The starting design was a 125-residue nanobody (VHH) directed against a bacterial toxin of the BrnT family.

Target sequence: MYDWDDAKREWTLETRGLDFADMDRFDWESALVANDGRADYGEVRFVAIGLLDGETCVVCYTHRGAGIRIISLRKASRKERNLYHGT

Starting nanobody: QVQLVESGGGSVQAGGSLRLSCAASGRTDTLVAMAWFRQAPGKERENVAVIKSPGDITYYAESVKGRFTISRDNAKNTVYLQMNSLKPEDTAVYYCAAAQFYSGKGLRTSDYDYWGQGTQVTVSS

Predicted complex (target, then binder):
């Protein structure tokens, strides 16, 4: 179950060509997942690197009840792709 | 910062069942994976089952598939291992483990940051 800010979804689609709604196809099974240790007052955040339609992407998210709230979605940098594929 | 306490171990005859519990306390909201490992006398600690967040994605060692089920109760910060159709070769100390990072299936002991003290499971013929 995915949740997000509608304005952020629209902006991400327009500027990056990525749609938060496509997260249903994100490959969580093969993803790298970590708690984001940077301070973000009021909530715990996570970063995942994984495949979305064959593209290595990075999603920042937090937990909302039984689901997750998508904070950002972008293509992985070269360093992040190397980290992901070198596992 | 995270403490894990196992319970539910004991002695049972082959074919029986046990349910292990692992209660987590502390900064549990940072965890992305939890697992059960076991160690029989004279053997190395081996992975039994893994549960990953988000999505409760699970992995099981081949020797326990179809017999053991890992599950999580987020409200209680507790992970369970339901062990059915127990065999004498399942006799071991069972350890709960937890991690703030995962890549892959989480099969190695080095993948886990936090460990419980272990609970003994003994299966007699």
């Amino acid at each position: 179950m995915y949740d997000w800010d509608d304005a952020k979804r629209e902006w991400t689609l327009e500027t990056r060509g990525l749609d938060f709604a496509d997260m249903d196809r994100f490959d969580w099974e093969s993803a790298l997942v970590a708690n984001d240790g940077r301070a973000d007052y009021g909530e715990v955040r996570f970063v995942a690197i994984g495949l979305l339609d064959g593209e290595t992407c990075v999603v920042c998210y937090t937990h909302r009840g039984a689901g997750i709230r998508i904070i950002s979605l972008r293509k992985a940098s070269r360093k992040e792709r190397n980290l992901y594929h070198g596992t | 910062q995270v403490q894990l306490v196992e319970s539910g171990g004991g002695s049972v005859q082959a074919g029986g069942s046990l349910r292990l519990s692992c209660a987590a306390s502390g900064r549990t909201d940072t965890l992305v994976a939890m697992a059960w490992f076991r160690q029989a006398p004279g053997k190395e600690r081996e992975n039994v089952a893994v549960i990953k967040s988000p999505g409760d994605i699970t992995y099981y060692a081949e020797s326990v598939k179809g017999r053991f089920t890992i599950s999580r109760d987020n409200a209680k910060n507790t992970v369970y291992l339901q062990m059915n159709s127990l065999k004498p070769e399942d006799t071991a100390v069972y350890y709960c483990a937890a991690a703030q990072f995962y890549s892959g299936k989480g099969l190695r002991t080095s993948d886990y940051d936090y460990w419980g003290q272990g609970t003994q499971v003994t299966v007699s013929s």

Residues are numbered sequentially along each chain, not by an antibody scheme. All structures and binding outcomes described here were computed, and none was measured.

In CDR1, the nanobody's D29, T30 and V32 rested against target V44, N35 and the V33/F46 pair, respectively. CDR2 covered target W28, E29 and Y61. CDR3 ran alongside the target strand L32–N35, making backbone hydrogen bonds to it. Each design below introduced one replacement into the template, meaning the best nanobody up to that point, and was compared with it.

## Design 1: D29→P

D29, in CDR1, lay against target V44. Proline was predicted to destabilize the complex severely. No reliable binding pose emerged, so its contacts could not be assigned. Proline restricts the backbone and lacks an amide hydrogen, which may have distorted the loop.

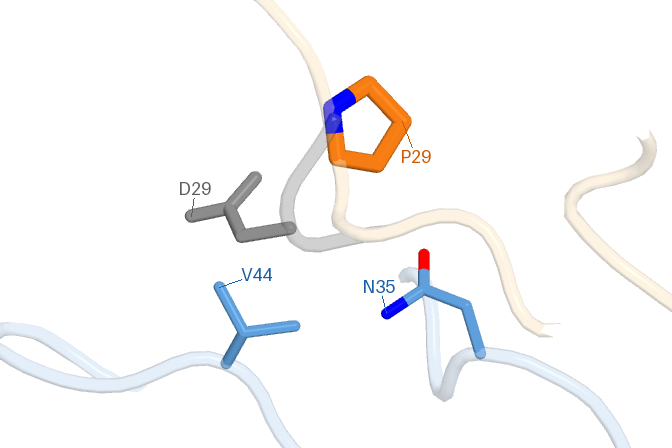
D29→P laid onto the template's pose near target N35 and V44, with the old side chain gray, the new one orange and target residues blue. These views use one predicted model apiece and draw its polar contacts as dashes; the text counts only contacts that most of the models share.

## Design 2: S53→L

S53, in CDR2, only grazed target V33, Y61 and H63. Computed binding went down with leucine, which remained marginally in contact with target V33 and Y61. The larger side chain gained no firm packing and may have been awkward to accommodate.

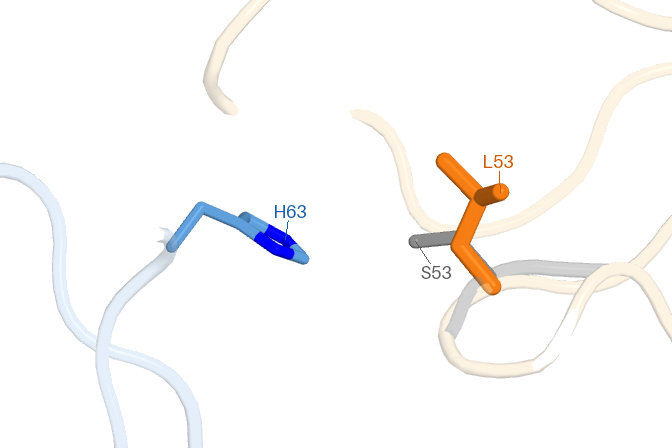
S53→L near target H63.

## Design 3: Y102→F

Y102, in CDR3, leaned on target V33 and shared a backbone hydrogen bond with it. Removing its hydroxyl sent computed binding sharply down. Phenylalanine kept both interactions, and nanobody V32 gained contact with target A34, so the contacts did not explain the loss.

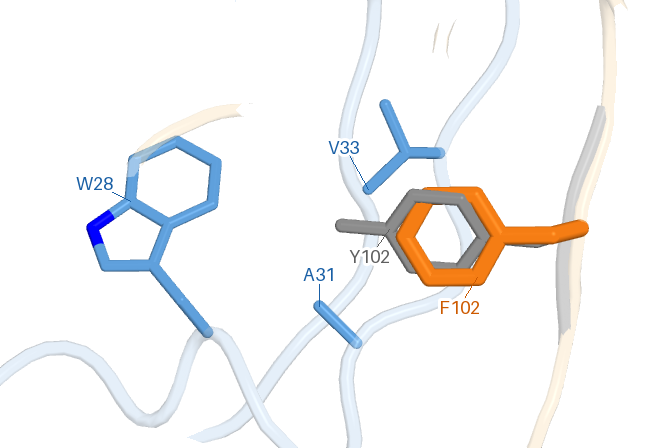
Y102→F with target W28, A31 and V33.

## Design 4: S103→K

S103, in CDR3, touched target L32 and T87. Lysine was predicted to stabilize the complex, and this design became the template. K103 lay against target L32 and Y84 and hydrogen-bonded to the backbone of target L83 and G86. Its hydrocarbon stem probably suited the nonpolar surface while its amine reached carbonyls at the end of the target's last helix.

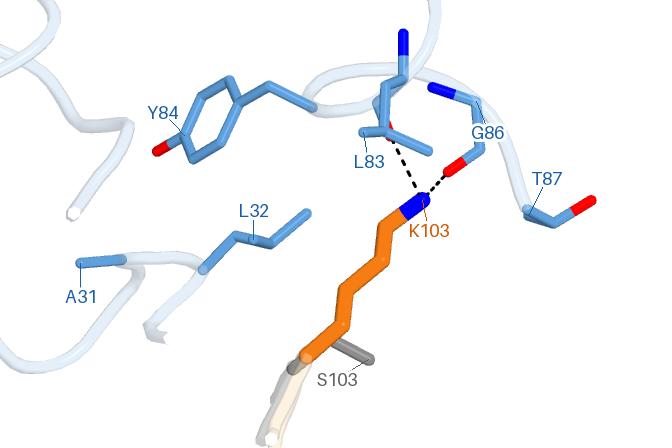
S103→K with target A31, L32, L83, Y84, G86 and T87.

## Design 5: Q100→L

Q100, in CDR3, made a backbone hydrogen bond with target N35. With leucine, computed binding was essentially unchanged, and the template was retained. The bond persisted, as might be expected of an interaction that did not involve the side chain.

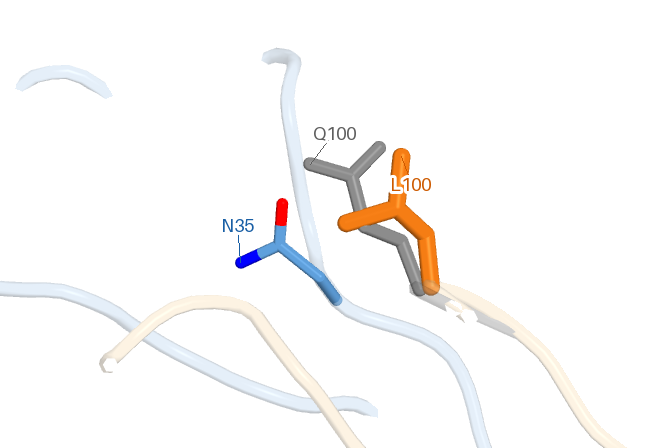
Q100→L beside target N35.

## Design 6: T30→S

T30, in CDR1, rested on target N35. Serine was predicted to destabilize the complex. It still touched target N35, and the contacts offered no clear cause for the decline.

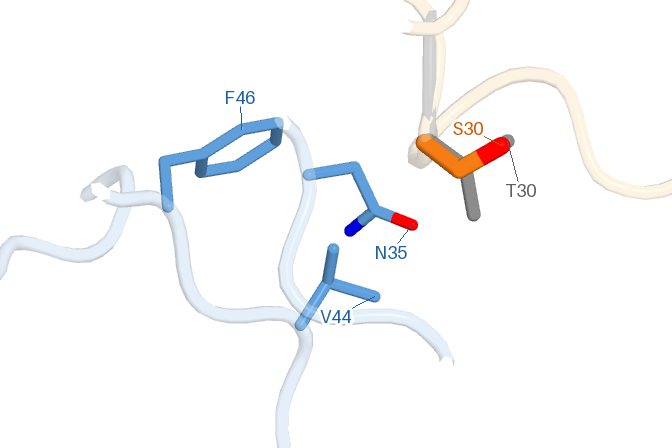
T30→S with target N35, V44 and F46.

## Design 7: K103→V

The template's K103 spanned target L32 and Y84 and bonded to the backbone of target L83 and G86. Computed binding went down with valine, so lysine stayed. V103 exchanged those contacts for a backbone hydrogen bond with target V33. Nanobody F101 lost contact with target L32, while nanobody V32 gained target A34. Valine presumably lacked both the reach and the donor group needed at the helix end.

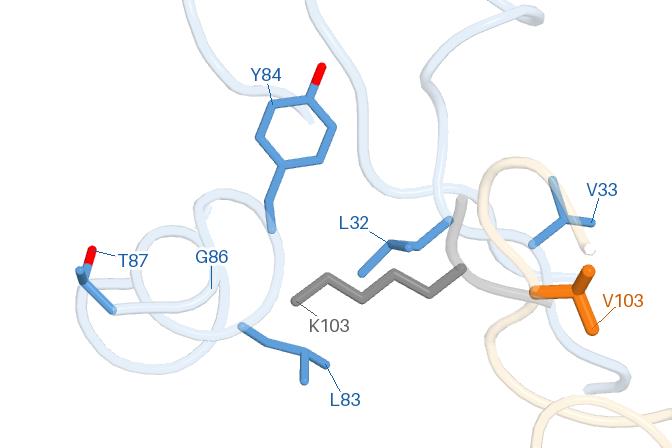
K103→V with target L32, V33, L83, Y84, G86 and T87.

## Design 8: G55→M

G55, in CDR2, had no persistent contact with the target. Methionine raised computed binding and was carried forward. It settled against target Y2 and W28, and nanobody P54 gained contact with target I68, although nanobody K52 lost its hydrogen bond to the backbone of target E29. Covering an aromatic patch with a flexible, nonpolar side chain apparently outweighed that loss.

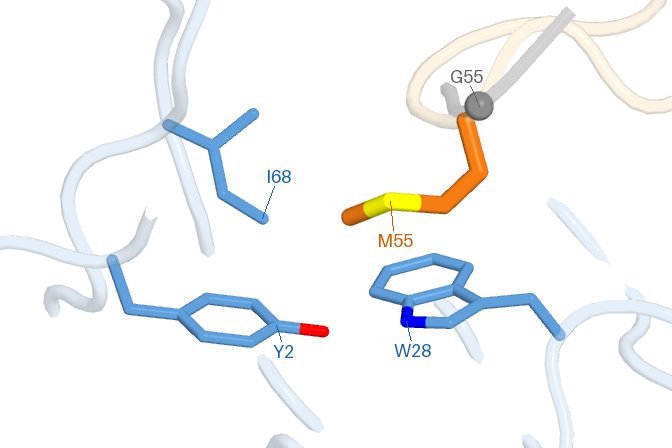
G55→M with target Y2, W28 and I68.

## Design 9: G106→P

G106, in CDR3, made no lasting target contact. Proline was predicted to stabilize the complex and joined K103 and M55 in the template. P106 also stayed clear of the target, but CDR2 engaged more fully: K52 regained its bond to the backbone of target E29, Y59 hydrogen-bonded to that glutamate, and M55 reached target I68. A stiffer CDR3 may have helped position the neighboring loop.

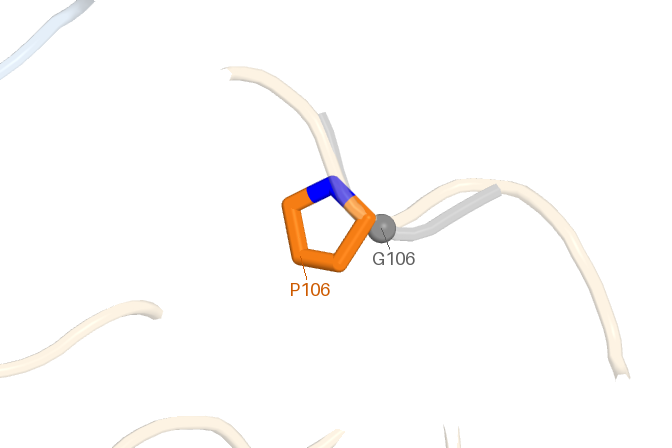
G106→P, with no target residue close enough to be drawn.

## Design 10: K105→R

K105, in CDR3, brushed target E29. Arginine left computed binding about level and was not adopted. It did form a salt bridge with target E29, but the cost of stripping water from both charges may have offset the attraction.

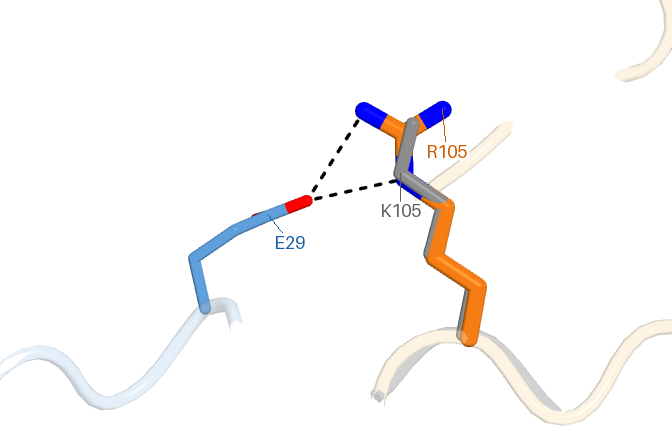
K105→R beside target E29.

## Design 11: Q100→D

In this template, Q100 only skimmed target V33, A34 and N35. Aspartate was predicted neither to stabilize nor to destabilize the complex, and glutamine remained. The contacts stayed faint. Tolerance of both leucine and aspartate suggested that this side chain contributed little.

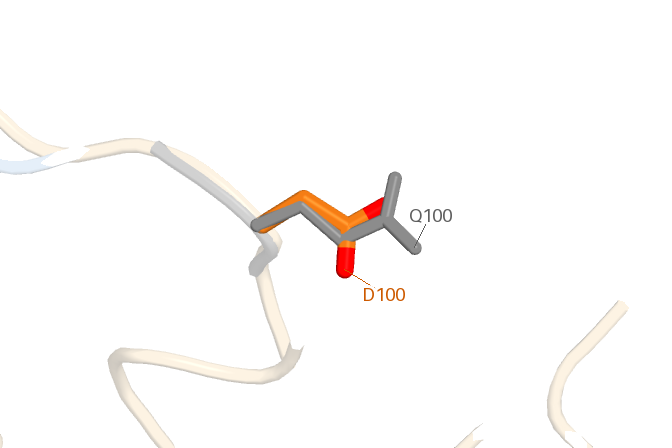
Q100→D, with no target residue close enough to be drawn.

## Design 12: T30→A

The template's T30 still sat against target N35. Computed binding held steady with alanine, which was not carried forward. A30 kept that contact, while nanobody M55 lost touch with target I68. Threonine's hydroxyl and branching thus seemed dispensable, so smaller size alone could not account for the serine result.

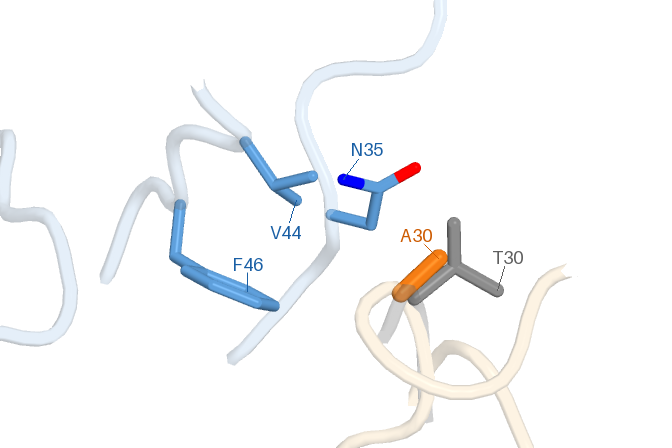
T30→A with target N35, V44 and F46.

## Design 13: Y59→N

Y59, in CDR2, lay on target E29 and hydrogen-bonded to both its side chain and its backbone. Asparagine made no appreciable difference to computed binding, and tyrosine was kept. The shorter N59 had no stable target contact, suggesting that the tyrosine's interactions had added little net stability.

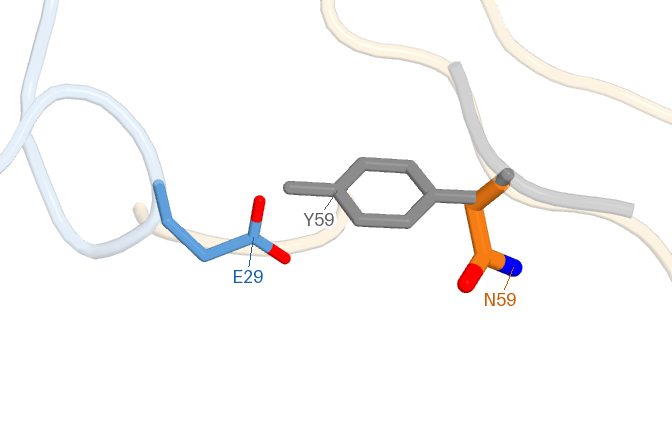
Y59→N near target E29.

## Design 14: T30→P

Proline replaced the CDR1 threonine that contacted target N35. The predicted stability of the complex was about the same, and the template stood. P30 preserved the contact. The backbone evidently accommodated proline here, unlike at nanobody position 29 in the starting design.

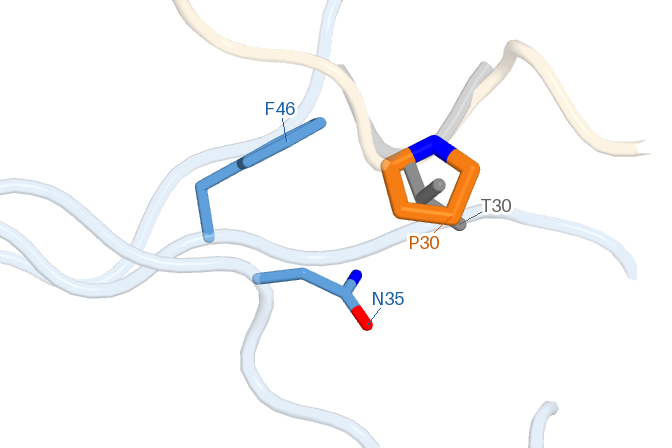
T30→P with target N35 and F46.

## Design 15: F101→S

F101, in CDR3, rested against target L32. With serine, computed binding went neither up nor down, and phenylalanine stayed. S101 touched target A34 instead. The ring was apparently not essential, perhaps because nanobody K103 also covered target L32.

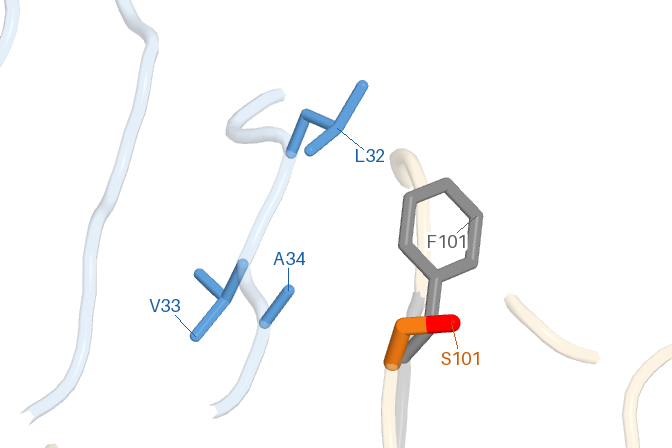
F101→S with target L32, V33 and A34.

## Design 16: Y102→A

Y102 still both packed against target V33 and paired with its backbone. Alanine was predicted to destabilize the complex and was discarded. The backbone bond survived, but the packing disappeared. Nanobody Y59 lost its bond to the side chain of target E29, while nanobody V32 gained target A34 and nanobody K52 bonded to the backbone of target W28 and A31. Lost packing may have contributed, but phenylalanine had kept it and also fared poorly. Both replacements lacked the hydroxyl, hinting at a role that the contacts did not reveal.

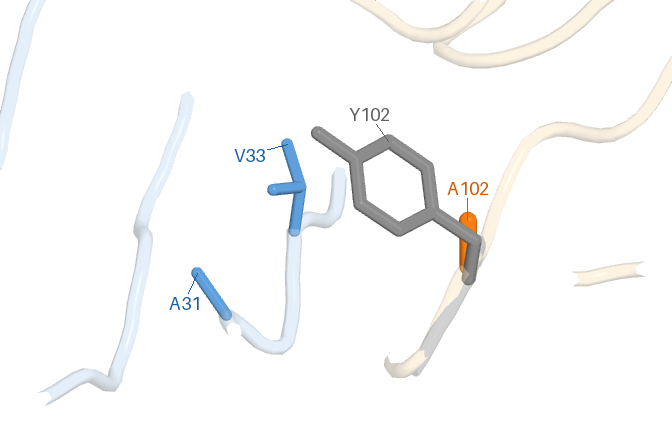
Y102→A with target A31 and V33.

## Design 17: G104→D

G104, in CDR3, shared a backbone hydrogen bond with target A31. Computed binding barely moved with aspartate, which was not retained. The bond remained, implying that this pairing did not require glycine.

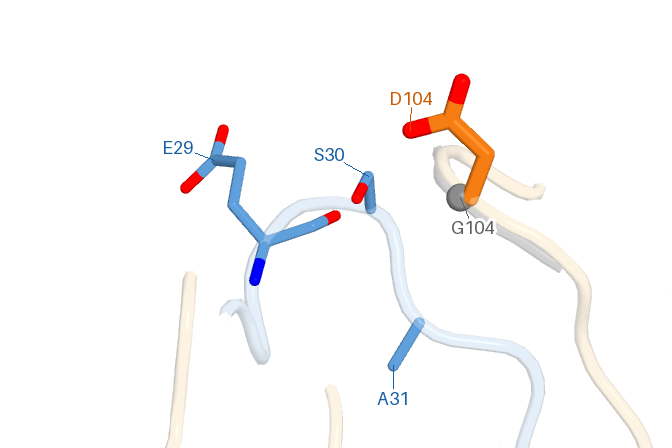
G104→D with target E29, S30 and A31.

## The resulting nanobody

Design 9, carrying S103→K, G55→M and G106→P, was the best overall. Its interface was modelled with confidence, and its computed binding was far above that of the starting design.

Final sequence: QVQLVESGGGSVQAGGSLRLSCAASGRTDTLVAMAWFRQAPGKERENVAVIKSPMDITYYAESVKGRFTISRDNAKNTVYLQMNSLKPEDTAVYYCAAAQFYKGKPLRTSDYDYWGQGTQVTVSS

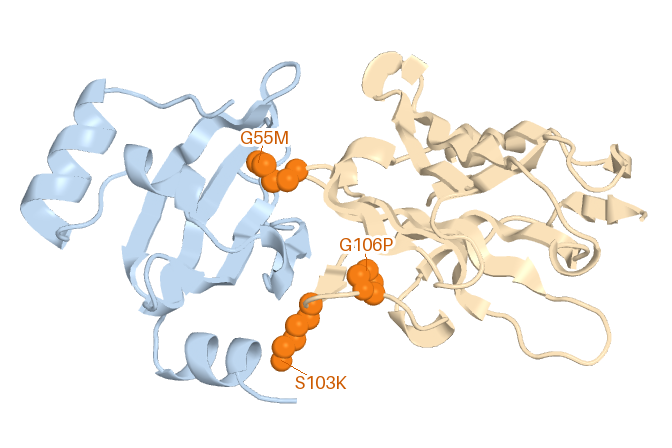
The final complex, with the target pale blue, the nanobody pale orange and side chains that differ from the start shown as orange spheres.

## What the target favored

The predictions favored a CDR3 paired with the target backbone at A31 and V33, with tyrosine at nanobody position 102. Position 103 did best with lysine, long enough to cross target L32 and Y84 and donate hydrogen bonds at the helix end. In CDR2, a flexible nonpolar residue at 55 joined P54 and I57 on the target surface formed by Y2, W28, Y61 and I68. Proline at 106 helped without touching the target. In CDR1, D29 against target V44 and V32 against target V33 and F46 completed the interface, although V32 was never varied.

Nanobody positions 100, 101 and 104 tolerated the replacements tried, and neither adding a salt bridge to target E29 nor removing the Y59 bonds to it mattered much. Position 30 accepted alanine and proline, though serine was unfavorable in an earlier template. The predictions argued most strongly against proline at 29 and phenylalanine at 102, and also against alanine at 102, leucine at 53 and valine at 103.